Designing a nanobody against VapC

A phenylalanine on a helix, flanked by a tyrosine and an isoleucine, marks this site on the tRNA(fMet)-specific endonuclease VapC. Acidic and basic side chains lie around that hydrophobic patch. All structures here are predicted, and every change in binding is a computational model's judgement of them, not a measurement.

Target sequence: MIYVLDTHVLIWYFIGSKRLKRKLREKIEEVRNAGGRLLVPTIVLAEALAIAEKGKVKFDFQDMYQLIKNESEFEIISFSPEILEEVLHTQIPEIHDRIIVATAKFYKAWILTKDKIIRESGEVEKL

Starting nanobody: QVQLQESGGGLVQPGGSLRLSCAASGTFSEYAILGWYRQAPGKERELVASIFSGGITHYAESVEGRFTISRDNVKNTLYLQMNSLKPEDTAMYYCRDFTSGSWGQGTQVTVSS

Structure prediction before any mutation:
């Protein structure tokens, strides 16, 4: 089973935030216990870095990045030309979300997100 | 803010065992990710073991099978059981609460004959 994490889900998971709904946290843990795949697009990491630098959410980006690299269930996925082709066929207004959704489509993955626009788009399987 | 204090380090012969403890001044978050890091002289600090809120553990390849991370939520304490110690395990060991960003002060582990 393959899942893509959006930026806030990733951050909230690694900082232990209560803003991450129990259902989403339990799904992440279930996937990890089953040896599944949790995809982290590089655009998500770029957004997380920006959030950390602005200080709106307090967390250490390098610490989170090191944990991600250390955990085999988390796979960092580059924004490739092949994924860009998928972006061309993805109907999401905001470009960063569009890239995230296109990545999920490319990998035939589900998306772990709370974003209403993504969830209501019909572009990708969601939890 | 969580304050962390490590203990249990010391001098041990190769093949020996030590159990490190990390006491927290407050309650660890039920969702906290906790870890042990180490830093040998002249090297960068490295993650040795981590434990996630769901109980999932991961270990650096160099310690897998020899070290065990655990947490006791009643005592609010993180542990690292270190078995079959090697000279390469000599380092200052630090407790980390990833959620709060807190570090402990460190406890020295020295493995020599």
């Amino acid at each position: 089973m393959i899942y893509v994490l959006d930026t806030h889900v990733l951050i909230w998971y690694f900082i232990g935030s209560k803003r991450l709904k129990r259902k989403l946290r339990e799904k992440i843990e279930e996937v990890r216990n089953a040896g599944g795949r949790l995809l982290v697009p590089t655009i998500v990491l770029a957004e997380a870095l920006a959030i950390a630098e602005k200080g709106k959410v307090k967390f250490d980006f390098q610490d989170m990045y090191q944990l991600i690299k250390n955990e085999s269930e988390f796979e960092i996925i580059s924004f490739s030309p092949e994924i860009l082709e998928e972006v061309l066929h993805t109907q999401i207004p905001e470009i960063h979300d569009r890239i995230i959704v296109a990545t999920a489509k490319f990998y035939k993955a589900w998306i772990l997100t709370k974003d209403k626009i993504i969830r209501e788009s019909g572009e990708v399987e969601k939890l | 803010q969580v304050q962390l204090q490590e203990s249990g380090g010391g001098l041990v012969q190769p093949g020996g065992s030590l159990r490190l403890s990390c006491a927290a001044s407050g309650t660890f978050s039920e969702y906290a990710i906790l870890g042990w890091y180490r830093q040998a002289p002249g090297k960068e600090r490295e993650l040795v073991a981590s434990i996630f809120s769901g109980g999932i553990t991961h270990y650096a390849e160099s310690v897998e099978g020899r070290f065990t991370i655990s947490r006791d939520n009643v005592k609010n304490t993180l542990y690292l059981q270190m078995n079959s110690l090697k000279p390469e395990d000599t380092a200052m060991y630090y407790c980390r609460d990833f959620t709060s960003g807190s570090w402990g002060q460190g406890t020295q582990v020295t493995v020599s004959s």

Numbering runs sequentially along each chain and follows no antibody convention. The phenylalanine is the target's Phe14, which the starting nanobody meets with Ile33 and Phe52. The binder's three binding loops, CDR1, CDR2 and CDR3, all reach the site, and its framework Tyr37 hydrogen-bonds to target Asp63. Below, changed residues always belong to the binder, and the partners they touch belong to the target.

1. Q: Ser53 in CDR2 only grazes the target's Arg25 and Glu29. What does Ser53→Ala do to the starting design?

A: The candidate ranks worse and is set aside. It has no reliable predicted placement, so its contacts are unknown. The hydroxyl may be useful beside these charged residues, but such faint contacts do not settle the reason.

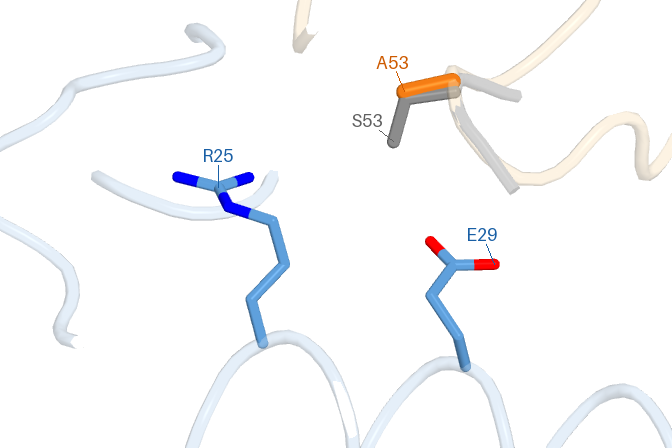
Ser53→Ala is shown with the old side chain in gray, the new one in orange, and target Arg25 and Glu29 in blue. The close-ups each come from a single predicted structure, whose polar contacts are dashed; the text follows the consensus of the predictions, so the two can differ.

2. Q: Ile33 in CDR1 rests on Phe14. In CDR2, Phe52 lies against Tyr13, Phe14, Arg32 and Glu71, and His58 against Glu71. How do Ile33→Met, Phe52→Tyr and His58→Leu fare together?

A: The modelled interaction gets much weaker, and no clear binding position emerges. Reshaping neighbouring side chains around Phe14 may spoil the fit, though no single change can be blamed.

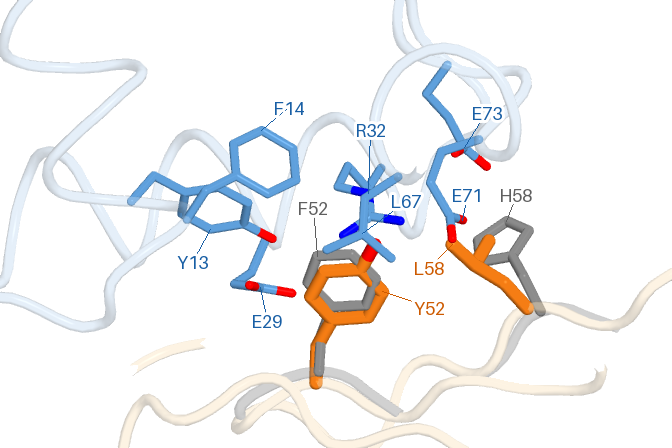
Phe52→Tyr and His58→Leu are overlaid on the earlier pose, near target Tyr13, Phe14, Arg32 and Glu71.

3. Q: Ser29 in CDR1 brushes Gly16, Ser50 in CDR2 hydrogen-bonds to Glu71, and Ser53 skims Arg25 and Glu29. What follows from Ser29→Phe, Ser50→Lys and Ser53→Asp?

A: This candidate ranks far lower and cannot be placed with confidence. Lysine could in principle pair with Glu71 but may be too long here, while aspartate may repel Glu29.

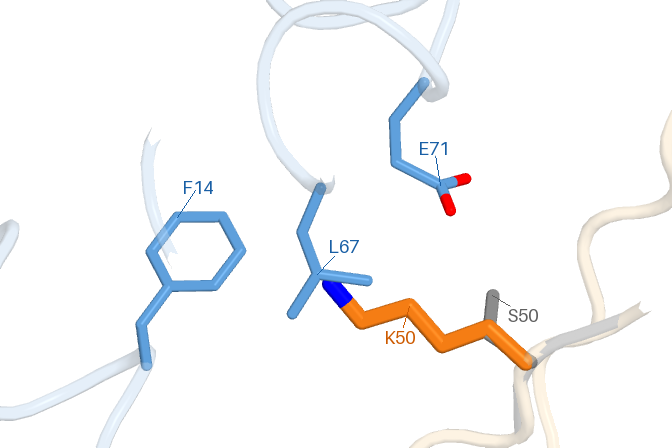
Ser50→Lys is laid onto the earlier pose beside target Phe14, Leu67 and Glu71.

4. Q: Ile33 leans on the target's Phe14. Does Ile33→Leu, a swap between isomers, matter?

A: Yes, the modelled interaction gets weaker, and the arrangement becomes uncertain. Leucine is similarly hydrophobic but branches one carbon farther from the backbone, which suggests that shape matters at this position.

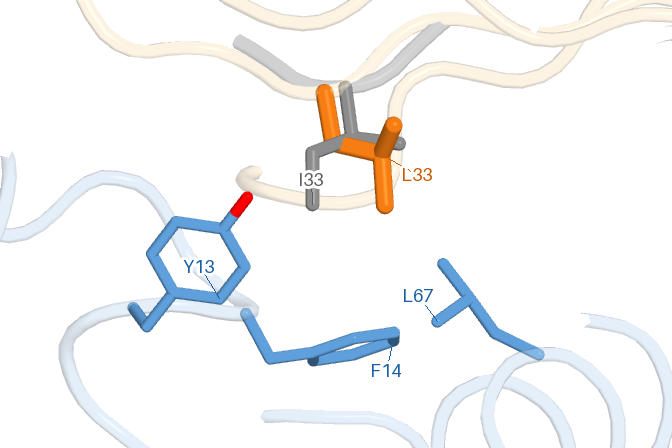
Ile33→Leu appears with target Tyr13, Phe14 and Leu67.

5. Q: Phe98 in CDR3 sits against Asp63 and Leu67. What happens with Phe98→Asp?

A: It ranks far worse, with no dependable structure for the complex. The likely cost is twofold: a ring no longer covers Leu67, and a negative charge arrives beside Asp63.

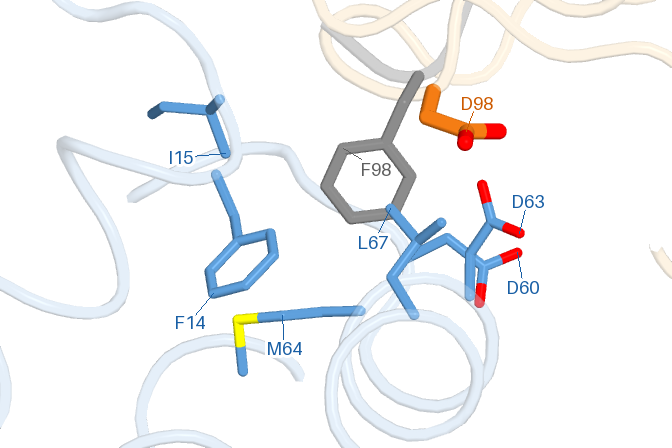
Phe98→Asp is superimposed on the earlier pose, among target Phe14, Asp60, Asp63 and Leu67.

6. Q: Gly54 in CDR2 lies just within reach of Glu29. How does Gly54→Asp compare?

A: The candidate ranks lower, and its placement is unresolved. Aspartate may repel Glu29, or the loop may need glycine's small size and backbone freedom.

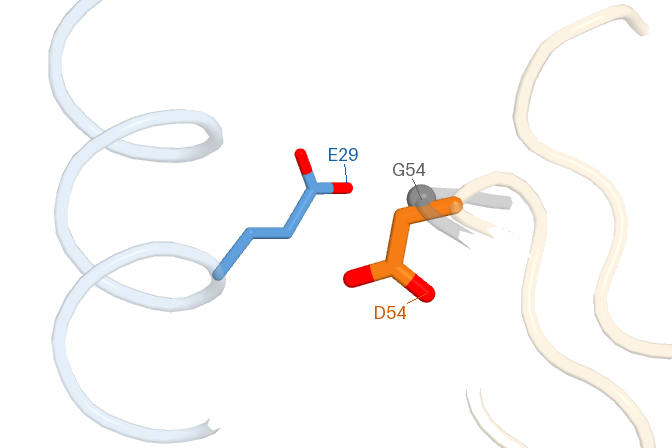
Gly54→Asp is drawn next to target Glu29.

7. Q: Ser53 lightly meets Arg25 and Glu29, Ile56 in CDR2 rests on Arg32 and Asn33, and Arg96 in CDR3 forms salt bridges with Asp60 and Asp63. What about Ser53→Glu, Ile56→Thr and Arg96→Tyr?

A: Together they make the modelled interaction far weaker, leaving no trustworthy pose. Removing the positive charge that faces the aspartates is a plausible cause, though the other changes may share the blame.

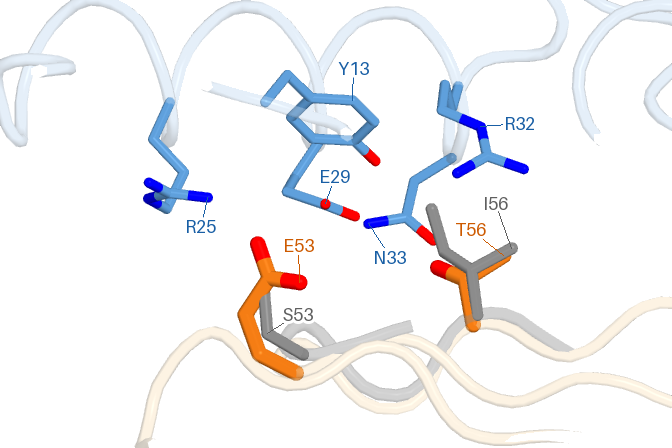
Ile56→Thr and Ser53→Glu are overlaid on the earlier pose, by target Arg25, Glu29, Arg32 and Asn33.

8. Q: Tyr31 in CDR1 contacts Gly16, Lys18 and Arg25, Ser50 hydrogen-bonds to Glu71, and Phe52 touches Tyr13, Phe14, Arg32 and Glu71. Where do Tyr31→Phe, Ser50→Ile and Phe52→Tyr land?

A: The candidate ranks about the same, so the starting design remains the running best. Both rings keep their partners. Ile50 gives up the Glu71 bond and meets Leu67, while Tyr52 makes its own hydrogen bond to Glu71, so gains and losses may cancel.

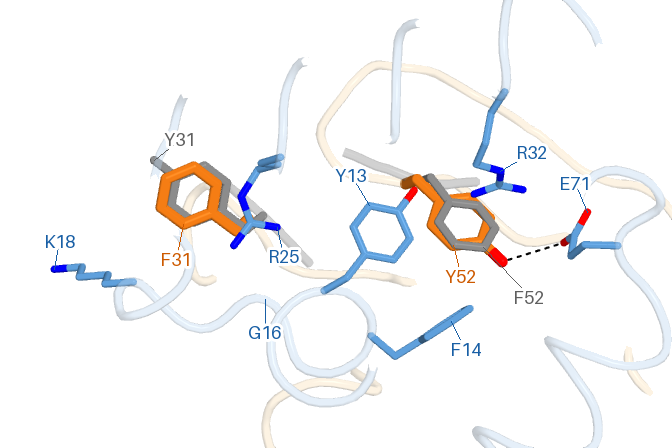
Phe52→Tyr and Tyr31→Phe appear with target Tyr13, Phe14, Lys18, Arg25 and Glu71.

9. Q: Ser50 bonds to Glu71, and Phe52 covers the patch around Tyr13 and Phe14. Thr99 in CDR3 touches Ile15 and hydrogen-bonds to its backbone. What comes of Ser50→Arg, Phe52→Val and Thr99→Ile?

A: The result ranks much worse and has no settled binding position. Valine probably cannot fill the ring's space, arginine adds bulk and isoleucine lacks a hydroxyl, but these effects cannot be separated.

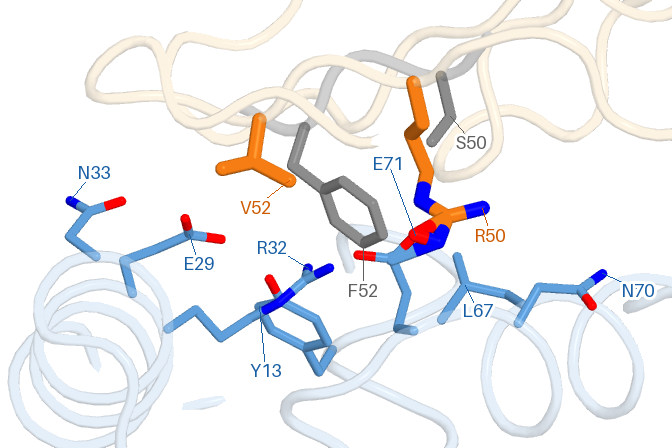
Phe52→Val and Ser50→Arg are shown among target Tyr13, Arg32, Leu67 and Glu71.

10. Q: Tyr31 lies along Gly16, Lys18 and Arg25, Phe52 on the Phe14 patch, and Phe98 on Asp63 and Leu67. What is the effect of Tyr31→Leu, Phe52→Val and Phe98→Tyr?

A: The modelled interaction weakens greatly, and new contacts cannot be assigned. Phe52→Val is shared with the previous candidate, which makes the loss of that ring a suspect without proving it.

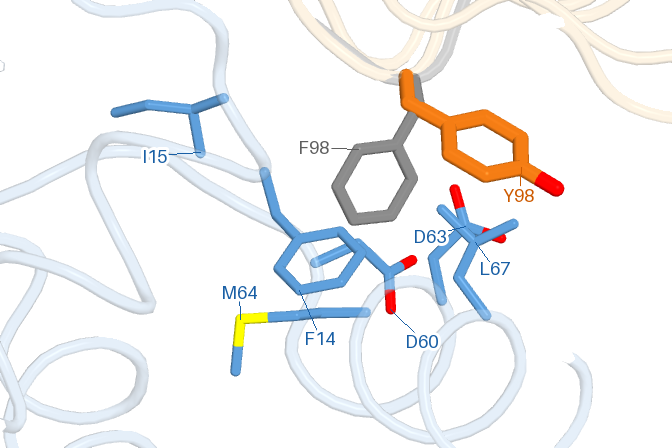
Phe98→Tyr is laid onto the earlier pose with target Phe14, Ile15, Asp63 and Leu67.

11. Q: Ser29 makes only glancing contact with Gly16. What does Ser29→Asp do?

A: The ranking is essentially unchanged, and the change is not kept. Asp29 finds no lasting partner on the target, so this position probably lies at the margin of the interface.

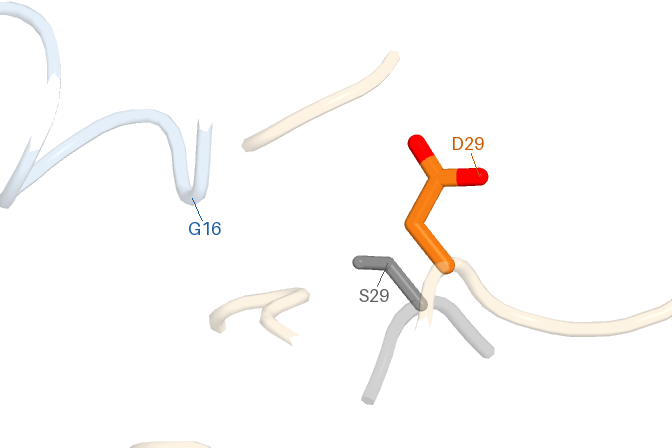
Ser29→Asp is drawn with target Gly16.

12. Q: Tyr31 touches Gly16, Lys18 and Arg25, Ser50 bonds to Glu71, and Phe98 rests on Asp63 and Leu67. How do Tyr31→Val, Ser50→Pro and Phe98→Trp fare?

A: The candidate ranks better and becomes the running best, carrying all three changes forward. Val31 keeps the tyrosine's partners, Pro50 meets Leu67, and Trp98 retains the ring's contacts while hydrogen-bonding to Asp63. Elsewhere, binder Ile33 and Phe52 reach Leu67 and Ile33 also meets Gly16, though Thr99 loses its packing against Ile15. Fuller coverage of Leu67 and the new bond may explain the gain, which belongs to the set as a whole.

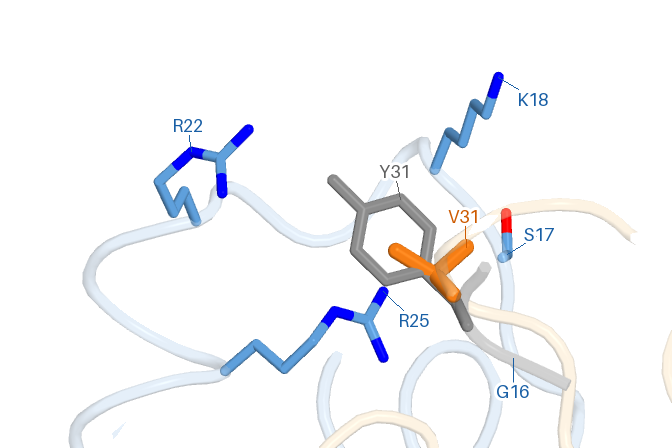
Tyr31→Val appears beside target Gly16, Ser17, Lys18 and Arg25.

13. Q: Val31 now contacts Gly16, Lys18 and Arg25, Pro50 contacts Leu67, and Ile56 lies against Glu29, Arg32 and Asn33. What follows from Val31→Pro, Pro50→Thr and Ile56→Val?

A: It ranks far lower than the running best, with no reliable placement. Adding one proline and removing another may reshape the backbone, while the shorter side chain at 56 may lose some reach.

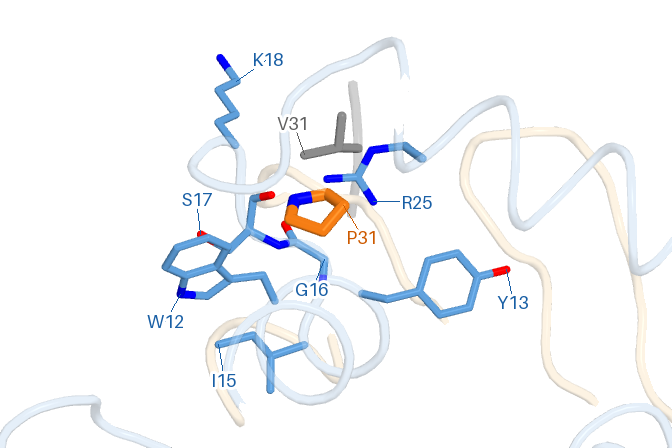
Val31→Pro is superimposed on the earlier pose, near target Gly16, Lys18 and Arg25.

14. Q: Val31 sits by Gly16, Lys18 and Arg25, Pro50 touches Leu67, and Trp98 covers Leu67 and bonds to Asp63. What happens with Val31→Asp, Pro50→Arg and Trp98→Arg?

A: The modelled interaction gets much weaker, and the complex is poorly defined. Each new charge has an opposite charge nearby on the target, yet that apparently cannot replace nonpolar contact around Leu67.

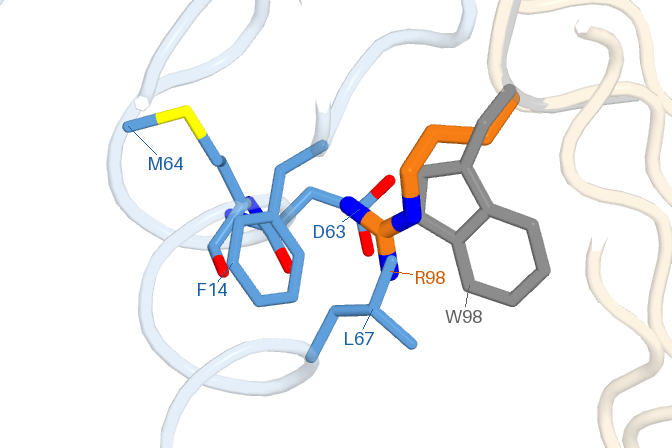
Trp98→Arg is overlaid on the earlier pose with target Phe14, Asp63, Met64 and Leu67.

15. Q: In the running best, Ile33 touches Phe14, Gly16 and Leu67. How does Ile33→Thr compare?

A: The modelled interaction gets far stronger, making this the running best. Thr33 hydrogen-bonds to the backbone of Phe14, rests against Ile15 and forms a backbone-to-backbone bond with it. Threonine branches where isoleucine does but is smaller and carries a hydroxyl, which probably lets the loop settle against the target's main chain.

Other contacts shift too. Binder Tyr37 gains packing with Asp63, Ser53 a hydrogen bond to Glu29, and His58 contact with Leu67. Binder Leu47 leaves Asn70, Phe52 leaves Glu71, and His58 loses a hydrogen bond to Glu73.

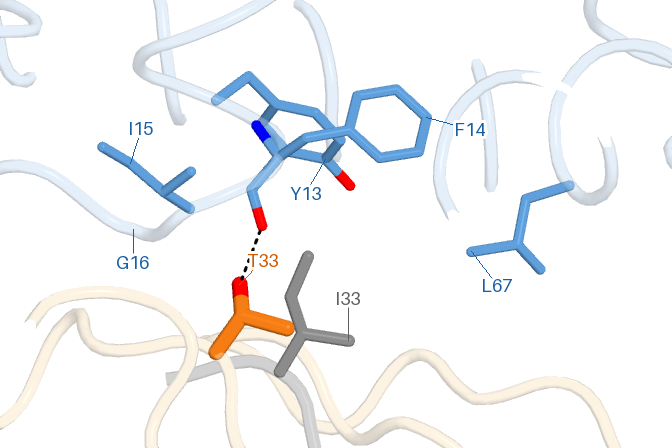
Ile33→Thr is shown with target Phe14, Ile15, Gly16 and Leu67.

16. Q: Ser53 hydrogen-bonds to Glu29, His58 lies on Leu67 and Glu71, and Thr99 bonds to the backbone of Ile15 and Gly16. What comes of Ser53→Ala, His58→Arg and Thr99→Gln?

A: This candidate ranks higher and takes over as the running best. Arg58 keeps the Leu67 contact and forms a salt bridge with Glu71, despite lying near the target's positive Arg32. Gln99 retains the main-chain bond to Ile15 and touches Gly16. Ala53 loses the Glu29 bond, but the backbone of binder Gly54 gains one. Since Ser53→Ala alone ranks worse in the starting design, its companions or its altered surroundings probably compensate here.

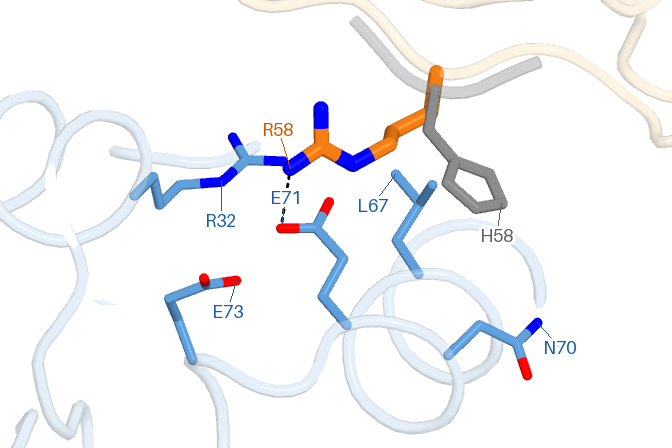
His58→Arg appears among target Arg32, Leu67, Glu71 and Glu73.

17. Q: Phe52 contacts Tyr13, Phe14, Arg32 and Leu67, the Gly54 backbone bonds to Glu29, and Arg58 touches Leu67 and pairs with Glu71 near Arg32. What about Phe52→Val, Gly54→Ala and Arg58→Glu?

A: The trio ranks far worse, and no convincing pose emerges. Glutamate might suit Arg32 but would face Glu71 with a like charge. Losing the ring and the flexible glycine may add to the cost.

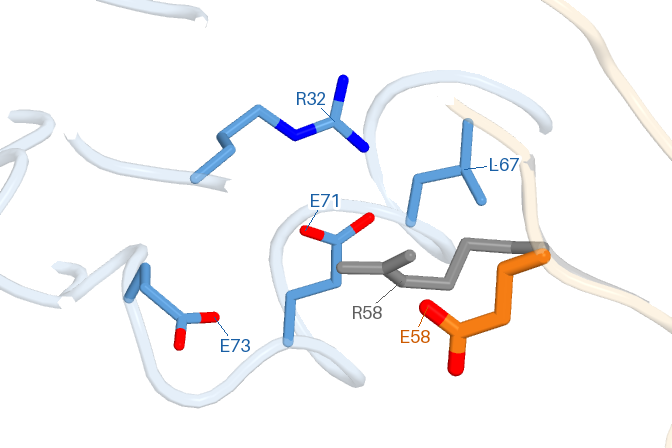
Arg58→Glu is laid onto the earlier pose beside target Arg32, Leu67, Glu71 and Glu73.

18. Q: Val31 touches Lys18 and Arg25, Thr33 bonds to the backbone of Phe14 and Ile15, and Gly101 in CDR3 grazes target Lys58. Where do Val31→Trp, Thr33→Leu and Gly101→Asp land?

A: Much lower in the ranking, with contacts too uncertain to describe. Leucine at 33 is the likeliest cause, since it removes the hydroxyl and also ranks worse alone in candidate 4.

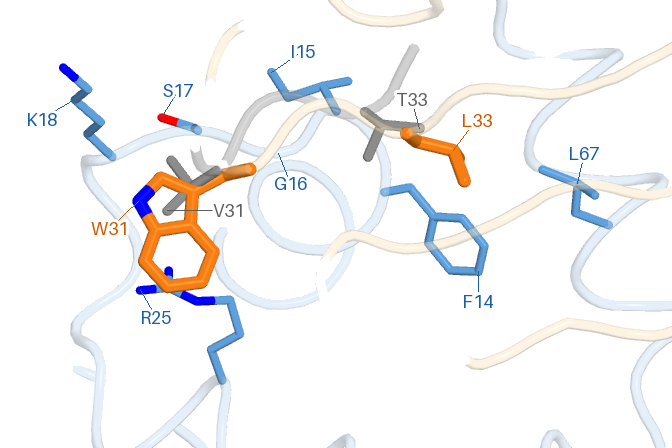
Val31→Trp and Thr33→Leu are drawn with target Phe14, Ile15, Lys18 and Arg25.

19. Q: Ala53 brushes Arg25 and Glu29, Trp98 spans Phe14, Ile15, Asp63 and Leu67, and Gln99 bonds to Ile15 and touches Gly16. What do Ala53→Ser, Trp98→Phe and Gln99→Thr, all returns to starting residues, do?

A: The modelled interaction gets weaker, so the running best stands. Ser53 meets Arg25 and regains its Glu29 bond, and Thr99 again bonds to the Ile15 and Gly16 backbone. Phe98, however, reaches only Phe14 and Ile15, and binder Arg58 leaves Leu67 while gaining a salt bridge with Glu73. The lost packing may outweigh the added polar bonds.

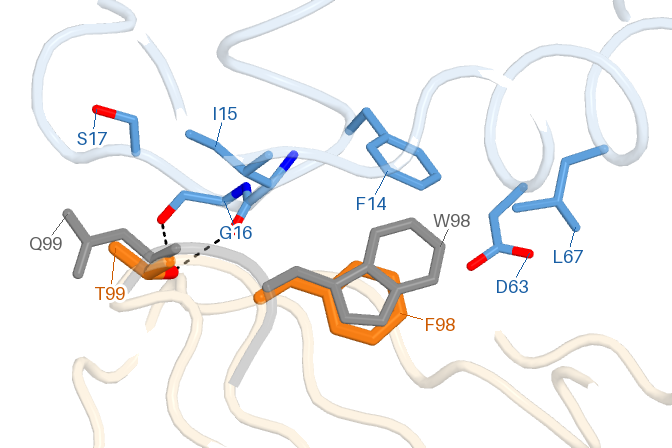
Trp98→Phe and Gln99→Thr appear with target Phe14, Ile15, Gly16, Asp63 and Leu67.

The overall best is candidate 16, which ranks far better than the start and has a confidently predicted interface. It carries Tyr31→Val, Ile33→Thr, Ser50→Pro, Ser53→Ala, His58→Arg, Phe98→Trp and Thr99→Gln.

Final sequence: QVQLQESGGGLVQPGGSLRLSCAASGTFSEVATLGWYRQAPGKERELVAPIFAGGITRYAESVEGRFTISRDNVKNTLYLQMNSLKPEDTAMYYCRDWQSGSWGQGTQVTVSS

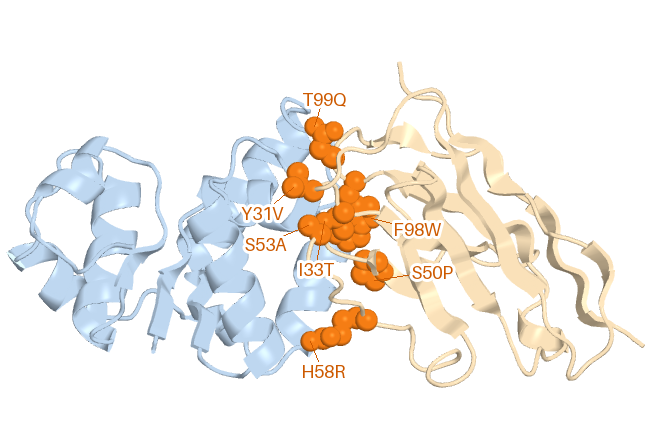
The whole final complex shows the target in pale blue and the binder in pale orange, with side chains that differ from the start as orange spheres.

For this target, the predictions favor a binder that covers Phe14 and Leu67 while hydrogen-bonding to the backbone of Phe14 and Ile15. The clearest preference is for small, polar threonine at binder position 33, the only improvement traced to a single change. Aromatic rings at 52 and 98 supply broad packing, with tryptophan apparently preferred at 98 and compact Pro50 helping to cover Leu67. Around them, binder Arg58 and Arg96 pair with target Glu71 and Asp60, Tyr37 bonds to Asp63, Val31 and Ile56 add nonpolar contact, and Gly54 and Gln99 bond through their backbones.

The predictions disfavor leucine at 33 and aspartate at 54 or 98, each tested alone. Valine at 52, long positive side chains at 50, glutamate at 58 and the loss of Arg96 also look best avoided, though that evidence comes only from combined changes. Charge pairing appears most useful when it leaves the packing over the target's Phe14 and Leu67 intact.